The target was an HU family DNA-binding protein from an uncultured Alistipes species. Proteins of this family bend and compact bacterial DNA.

Target sequence: MKSVIENCIKPLKNDKTMTKDELATKVAQKCGLSHSDALRAIEGMMTVMSGAFSSGENIYLRGFGTFKIVLRQAKNGRDISRNQEVSIPEHHAVKFIPCSRLKERVRKSNRCQH

Starting design, a 72-residue minibinder: MSDDEILGKFFLAGMTILLDLAEGEISKEEARESIESLSSAAKEELPDNPFAKEMVDNFTEGANEVIDDADS

Structure prediction before any mutation:
């Protein structure tokens, strides 16, 4: 279906956005899985991560970083439109904290360009 | 599509971009562009969810920390 969602998304972005299908292809290659098994694993990860965040669980990925649940205090925001004082209630948010080892890997990899 | 699913896709794709950067598969400039495009696309899918948009921005901040550190 060439007139489907893919055409509308791709031309609009002109970006290096990885789709779920492309992610599954990479995982399948790295893990020796079929594409369909990789897709199922990715969908499972999306569900598990979402569930963990909703329940206040942190996700620690050794060598990569931590998705940490933090409590944000309530505050009043300002809308640039000026007609609204926006009240942002106390809530949980997810913060990604990269570990130093990930940062070192990136530094070393980027430094390889002579 | 649920907002949780949109966030999950965003986090997984963002992690993949950072791993590709760490493996030397893409440059820091390519990673920065990809993270910005991913973040913008995710927020367009979350028009009425400021909390989800905040989560997108929080990840982007951490991702940019990794990318910016590559110049140090």
């Amino acid at each position: 279906m060439k007139s489907v969602i893919e055409n509308c998304i791709k031309p609009l972005k002109n970006d290096k956005t990885m789709t779920k299908d492309e992610l599954a292809t990479k995982v399948a290659q790295k893990c020796g899985l079929s594409h369909s098994d990789a897709l199922r694993a990715i969908e499972g990860m999306m569900t598990v991560m979402s569930g963990a965040f909703s329940s206040g669980e942190n996700i620690y990925l050794r060598g990569f970083g931590t998705f940490k649940i933090v409590l944000r205090q309530a505050k009043n925001g300002r809308d640039i439109s000026r007609n609204q004082e926006v009240s942002i209630p106390e809530h949980h948010a997810v913060k990604f904290i990269p570990c130093s080892r990930l940062k070192e890997r990136v530094r070393k990899s980027n430094r390889c360009q002579h | 599509m649920s907002d949780d699913e949109i966030l999950g896709k965003f986090f997984l794709a963002g992690m993949t971009i950072l791993l590709d950067l760490a493996e030397g598969e893409i440059s820091k400039e390519e990673a920065r562009e990809s993270i910005e495009s991913l973040s913008s696309a995710a927020k367009e899918e979350l028009p009425d969810n400021p909390f989800a948009k905040e989560m997108v921005d929080n990840f982007t901040e951490g991702a940019n920390e990794v990318i910016d550190d590559a110049d140090s």

The site on the target was a nonpolar surface spanning helices (L23, M45, M46, M49, F53, V106) and strands (F64, F67, V94, F96), bordered by basic residues such as K26, K30, R72, K103, R105 and R107. The binder lay against it with helices 1 and 3.

All structures and binding outcomes here were predicted by computer, and none was measured. Each step made one or more swaps in the parent, the best design so far, and was compared with it.

## Step 1: F51T+N58E+E65F

In binder helix 3, F51 rested on target P89 and H91, N58 hydrogen-bonded to the backbone of target V94, and E65 lay against target P98 and formed a salt bridge with K103. Computed binding went down sharply, and the swaps were dropped. The variant had no reliable placement on the target. Losing a ring, a backbone hydrogen bond or a charge pair could each have contributed.

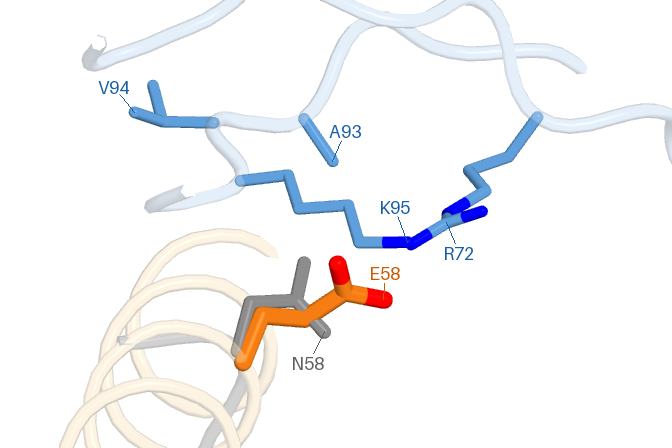
N58E overlaid on the parent's pose near target R72, V94 and K95, with the old side chain gray, the new one orange and target residues blue. In every panel, a dashed line is a polar contact in that particular model; the discussion ignores those that don't recur across predictions.

## Step 2: L12A+E23D

In binder helix 1, L12 sat among target I42, M45, M46 and M49, while E23 paired with target K30. Together the swaps were predicted to be harmless but no better, so the parent stayed. A12 only grazed target L23 and M45, and D23 paired with both K30 and R105. Binder M15 gained contact with target M45, while binder E5 lost M46. The added contacts may have offset the smaller side chain at 12.

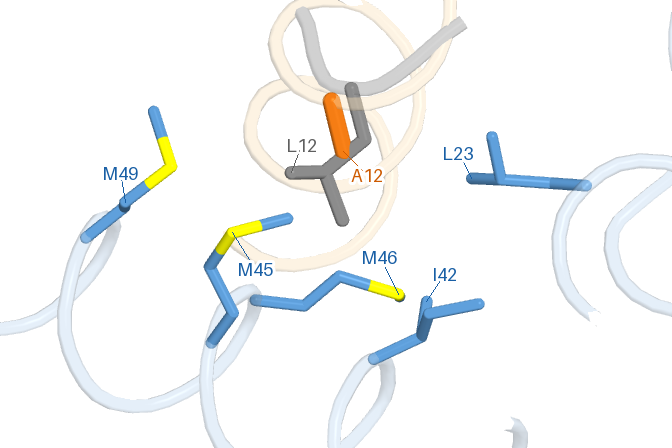
L12A beside target L23, I42, M45, M46 and M49.

## Step 3: F51S+M55V+V66F

Along binder helix 3, F51 touched target P89 and H91, M55 touched V94, and V66 nestled among P98, L102 and V106. This combination was expected to hurt badly and was discarded. No dependable complex emerged. Phenylalanine may have crowded the space that valine filled, or the smaller residues at 51 and 55 may have left gaps.

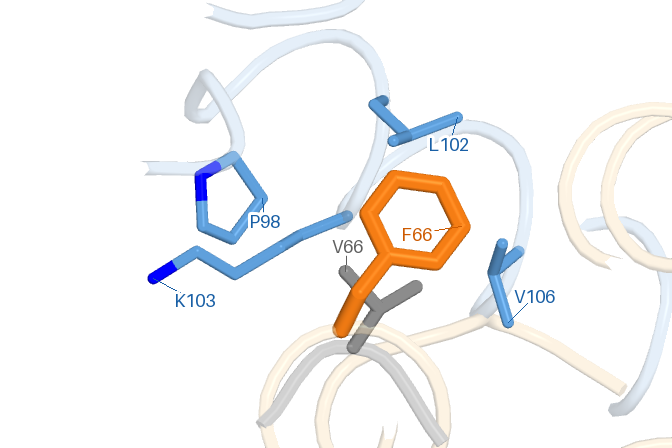
V66F, superimposed on the parent's pose, among target P98, L102, K103 and V106.

## Step 4: E23N+E44F

Binder E23 formed a salt bridge with target K30, whereas E44, in helix 2, had no lasting contact with the target. The pair was predicted to be very harmful, and the parent was retained. The binding mode became uncertain. Asparagine lacked the charge that aspartate had preserved in step 2, but a new aromatic on helix 2 could also have disturbed the binder itself.

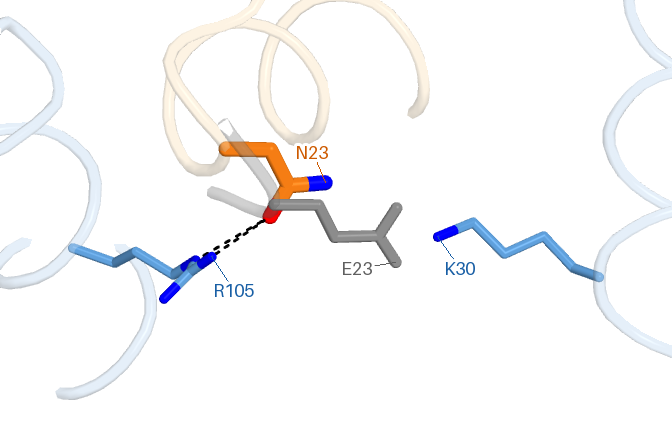
E23N near target K30 and R105.

## Step 5: G24M+F59L

Binder G24, in the loop after helix 1, just brushed target S109, and F59 in helix 3 lay against target F67 and F96. Computed binding fell steeply, so neither swap was kept. The variant found no well-defined position. Leucine may have filled the aromatic patch less well, or the loop may have needed the backbone freedom of glycine.

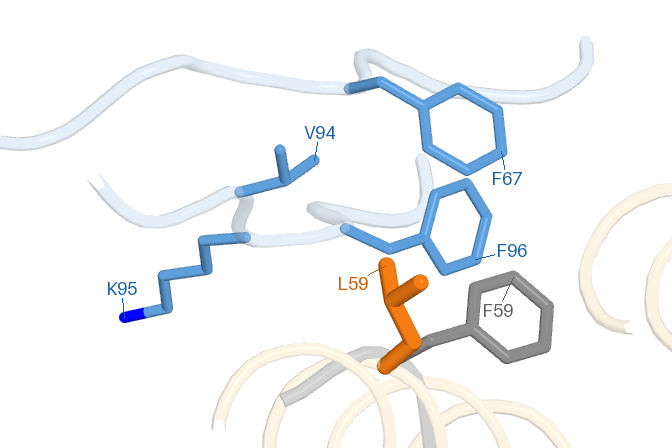
F59L placed on the parent's pose beside target F67, V94 and F96.

## Step 6: L19Y+A22K+E23R

Near the end of binder helix 1, L19 touched target F64, A22 touched R105, and E23 paired with K30. These swaps were expected to hurt severely and were set aside. Their contacts could not be modelled with confidence. Two positive side chains facing a positive rim suggested repulsion, although the larger, more polar tyrosine could have shared the blame.

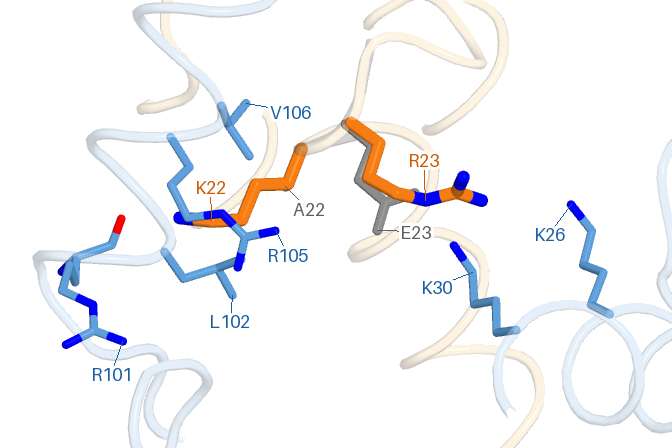
A22K and E23R overlaid on the parent's pose near target K26, K30, R101 and R105.

## Step 7: T16A

T16, midway along binder helix 1, contacted target M18 and L23. Computed binding was essentially unchanged, and the parent stood. Alanine kept M18 but lost L23. Farther away, binder F51 lost target P89, and binder E54 no longer packed against H91. The threonine hydroxyl was apparently dispensable.

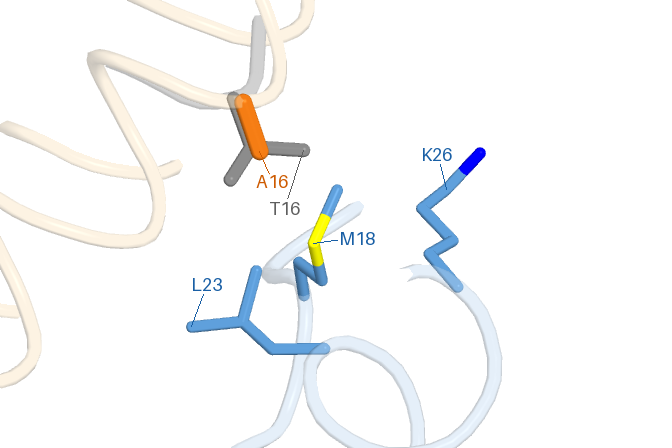
T16A next to target M18, L23 and K26.

## Step 8: F51L

Binder F51 leaned on target P89 and H91. Leucine was predicted to be harmless, though without a gain it was not adopted. It held on to H91 and gave up P89. An aromatic ring therefore seemed unnecessary here, although this did not establish whether the small polar residues of steps 1 and 3 were tolerable.

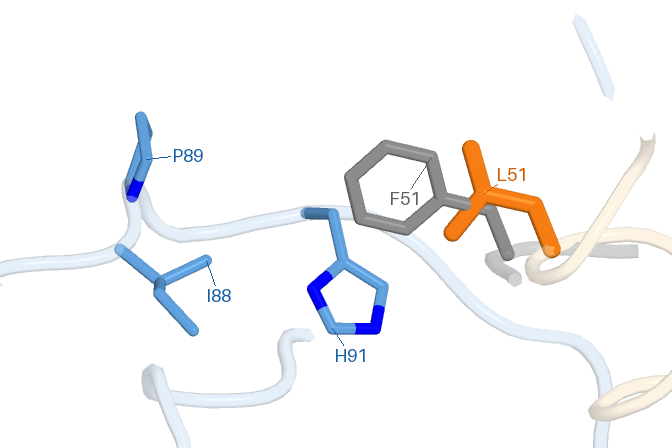
F51L alongside target I88, P89 and H91.

## Step 9: L12N

Binder L12 occupied the patch formed by target I42, M45, M46 and M49. This swap alone was predicted to be highly harmful and was rejected. No trustworthy pose remained. Since alanine had been tolerated in step 2, the likely problem was polarity more than size: burying an amide without hydrogen-bond partners is costly.

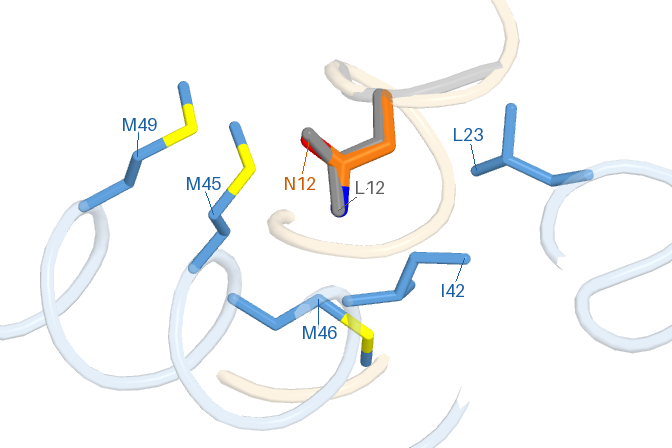
L12N, set on the parent's pose, among target L23, I42, M45, M46 and M49.

## Step 10: L19K+M55Q

Binder L19 in helix 1 met target F64, and M55 in helix 3 met target V94. With both swaps, computed binding went far down, and the parent was kept. The prediction did not settle on a complex. Each swap put a polar group against a nonpolar partner, a plausible cost in either place.

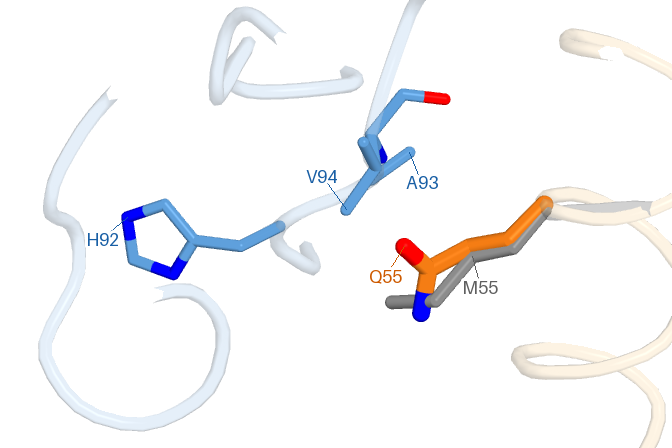
M55Q superimposed on the parent's pose near target H92, A93 and V94.

## Step 11: D4F+A22R

At opposite ends of binder helix 1, D4 touched and hydrogen-bonded to target S50, and A22 lay against target R105. The pair was expected to hurt greatly and was not carried forward. Its placement was unreliable. As in step 6, a long positive residue at 22 may have been repelled by R105, but phenylalanine also removed the hydrogen-bonding side chain at 4.

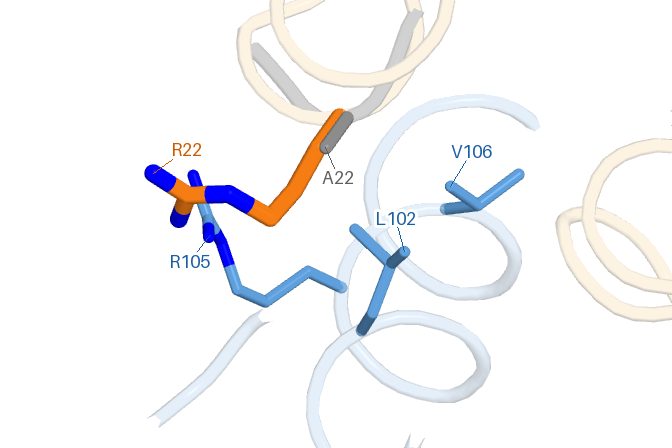
A22R laid over the parent's pose near target L102, R105 and V106.

## Step 12: F59K+D69Q

In binder helix 3, F59 contacted target F67 and F96, while D69 lay against K103 and paired with R107. The predicted effect was strongly harmful, leaving the parent in place. No convincing arrangement was found. Lysine probably suited the aromatic patch poorly. Both variants lacking F59 had fared badly, though each carried a second swap.

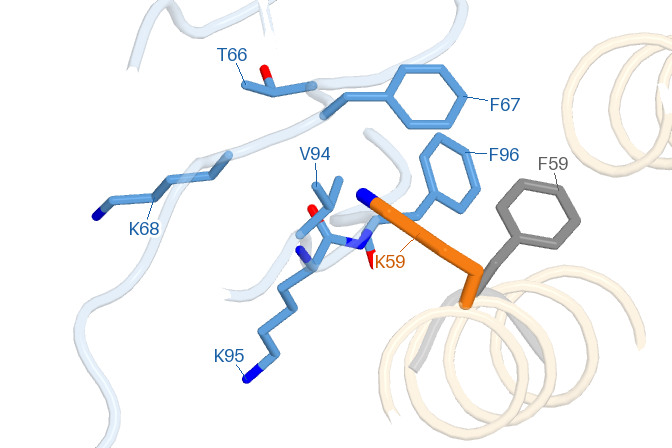
F59K overlaid on the parent's pose beside target F67, V94, K95 and F96.

## Step 13: D20P

Binder D20, within helix 1, formed a salt bridge with target K26. Computed binding went down, and the swap was dropped. The pose was uncertain. Proline removed the charge and cannot donate a helical backbone hydrogen bond, so it may have distorted the helix as well.

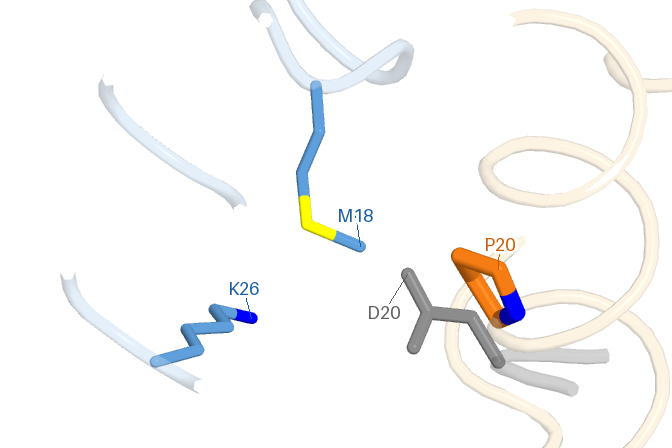
D20P near target M18 and K26.

## Step 14: L12V+N58D

Binder L12 touched target I42, M45, M46 and M49, and N58 hydrogen-bonded to the backbone of target V94. The pair was predicted to be helpful and became the new parent. V12 settled against target L23 and M45, and D58 formed a salt bridge with R72. Position 12 stayed nonpolar while 58 gained a charge partner, and either could explain the gain. Glutamate at 58 had been part of the unfavorable step 1, but its companion swaps prevented a direct comparison.

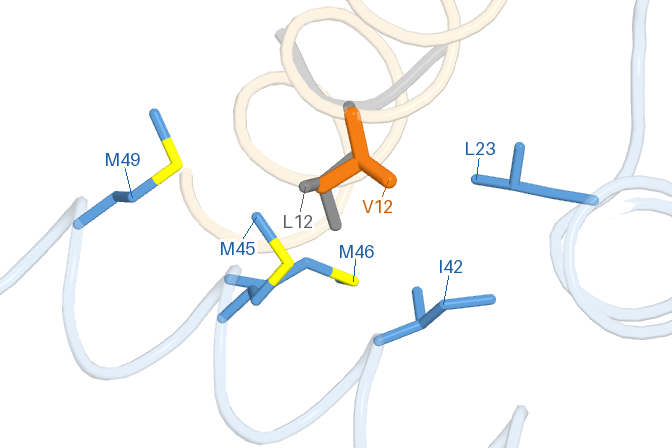
L12V beside target L23, I42, M45, M46 and M49.

## Step 15: D69V

Near the end of binder helix 3, D69 rested on target K103 and paired with R107. Computed binding went up, and valine was carried forward. V69 gave up the salt bridge but packed against target K103 and V106, while binder M55 gained contact with target F53. Nonpolar packing was probably worth more here than the charge pair, which water can weaken at an interface edge.

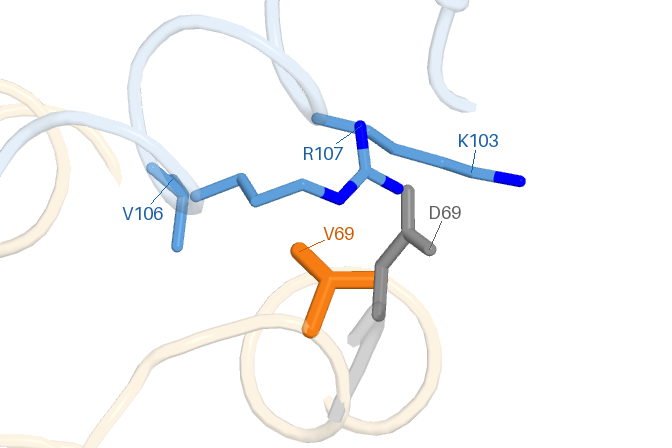
D69V against target K103, V106 and R107.

## Step 16: K9L+F11Y

In binder helix 1, K9 touched target M46, and F11 sat against target M49, F53 and F67. Together the swaps were expected to help, and both entered the parent. L9 kept M46 and added target K20, while Y11 retained the partners of phenylalanine. Binder D4 lost a hydrogen bond to target S50, and binder M55 lost F53. Replacing a positive residue near K20 with a nonpolar one may have helped, but the contacts did not reveal what tyrosine contributed.

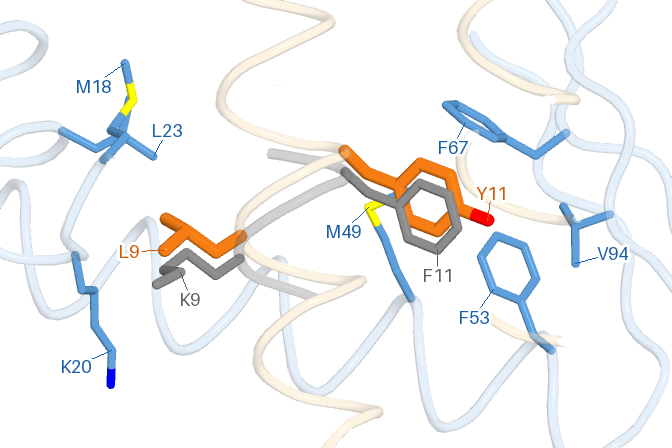
F11Y and K9L near target K20, L23, M49, F53 and F67.

## Step 17: G8D+T16L+D71P

In the parent's helix 1, G8 barely reached target M46 and T16 only skimmed target L23. Binder D71, in the tail, touched target C112. Computed binding rose, and all three swaps were kept. D8 packed against target M46 and hydrogen-bonded to S50, L16 packed against L23, and P71 lay on R107. Binder D20 regained its salt bridge with target K26, while binder V12 lost M45 and binder E65 lost P98. Fuller contact along helix 1 was a plausible cause, though no swap was tested alone. Unlike the proline of step 13, this one lay outside a helix.

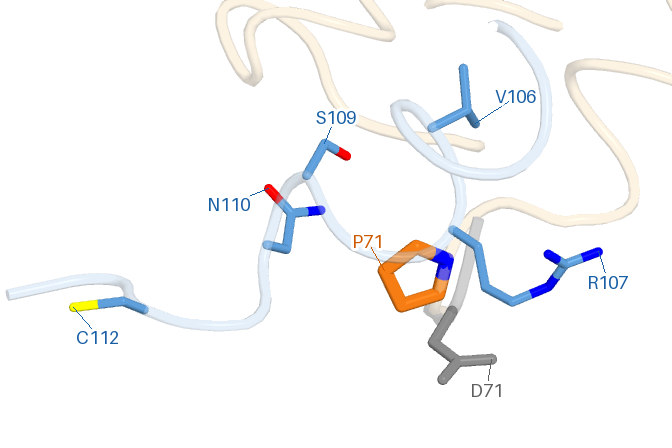
D71P near target V106, R107, N110 and C112.

## What the target wanted

The best design came from step 17 and carried G8D+K9L+F11Y+L12V+T16L+N58D+D69V+D71P. Its predicted binding was far better than that of the start, and its interface was modelled with confidence.

Final design: MSDDEILDLFYVAGMLILLDLAEGEISKEEARESIESLSSAAKEELPDNPFAKEMVDDFTEGANEVIDVAPS

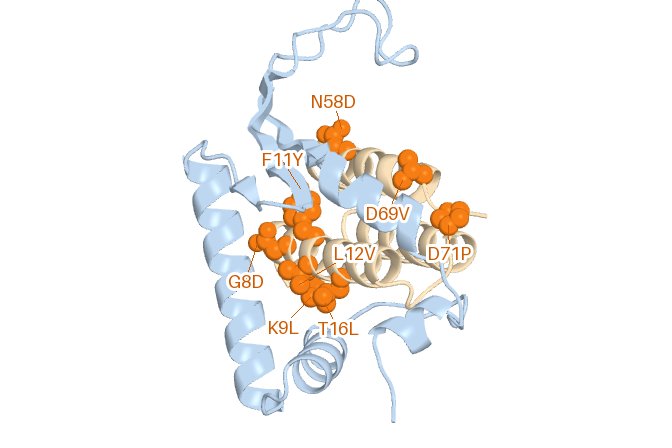
The whole final complex, with the target pale blue, the binder pale orange and side chains that differ from the start as orange spheres.

The predictions favored a nonpolar center on both binder helices. On helix 1, Y11, M15, L18 and L19 covered target M49, F53, F64, F67 and F96, while L9, V12 and L16 gathered around target L23. On helix 3, F59 met target F67 and F96, M55 met V94, and V66 and V69 lay against V106. Several of these positions, including 15 and 18, were never varied, so their importance was inferred from contacts. Position 12 accepted nonpolar residues of different sizes, 16 accepted alanine or leucine, and 51 accepted leucine or phenylalanine.

Around that center, the favored design placed acids against the target's basic rim: binder D20, E23 and E25 faced K26 or K30, E54 and D58 faced R72, and E65 faced K103. Binder D8 supplied a hydrogen bond to target S50. Position 69 was an exception, where valine was predicted to bind better than aspartate.

Single swaps argued against asparagine at binder position 12 and proline at helical position 20. Less directly, because they came only in combinations, the predictions also discouraged positive residues at 22 and 23, polar residues at 19 and 55, a bulky ring at 66, and giving up the phenylalanine at 59.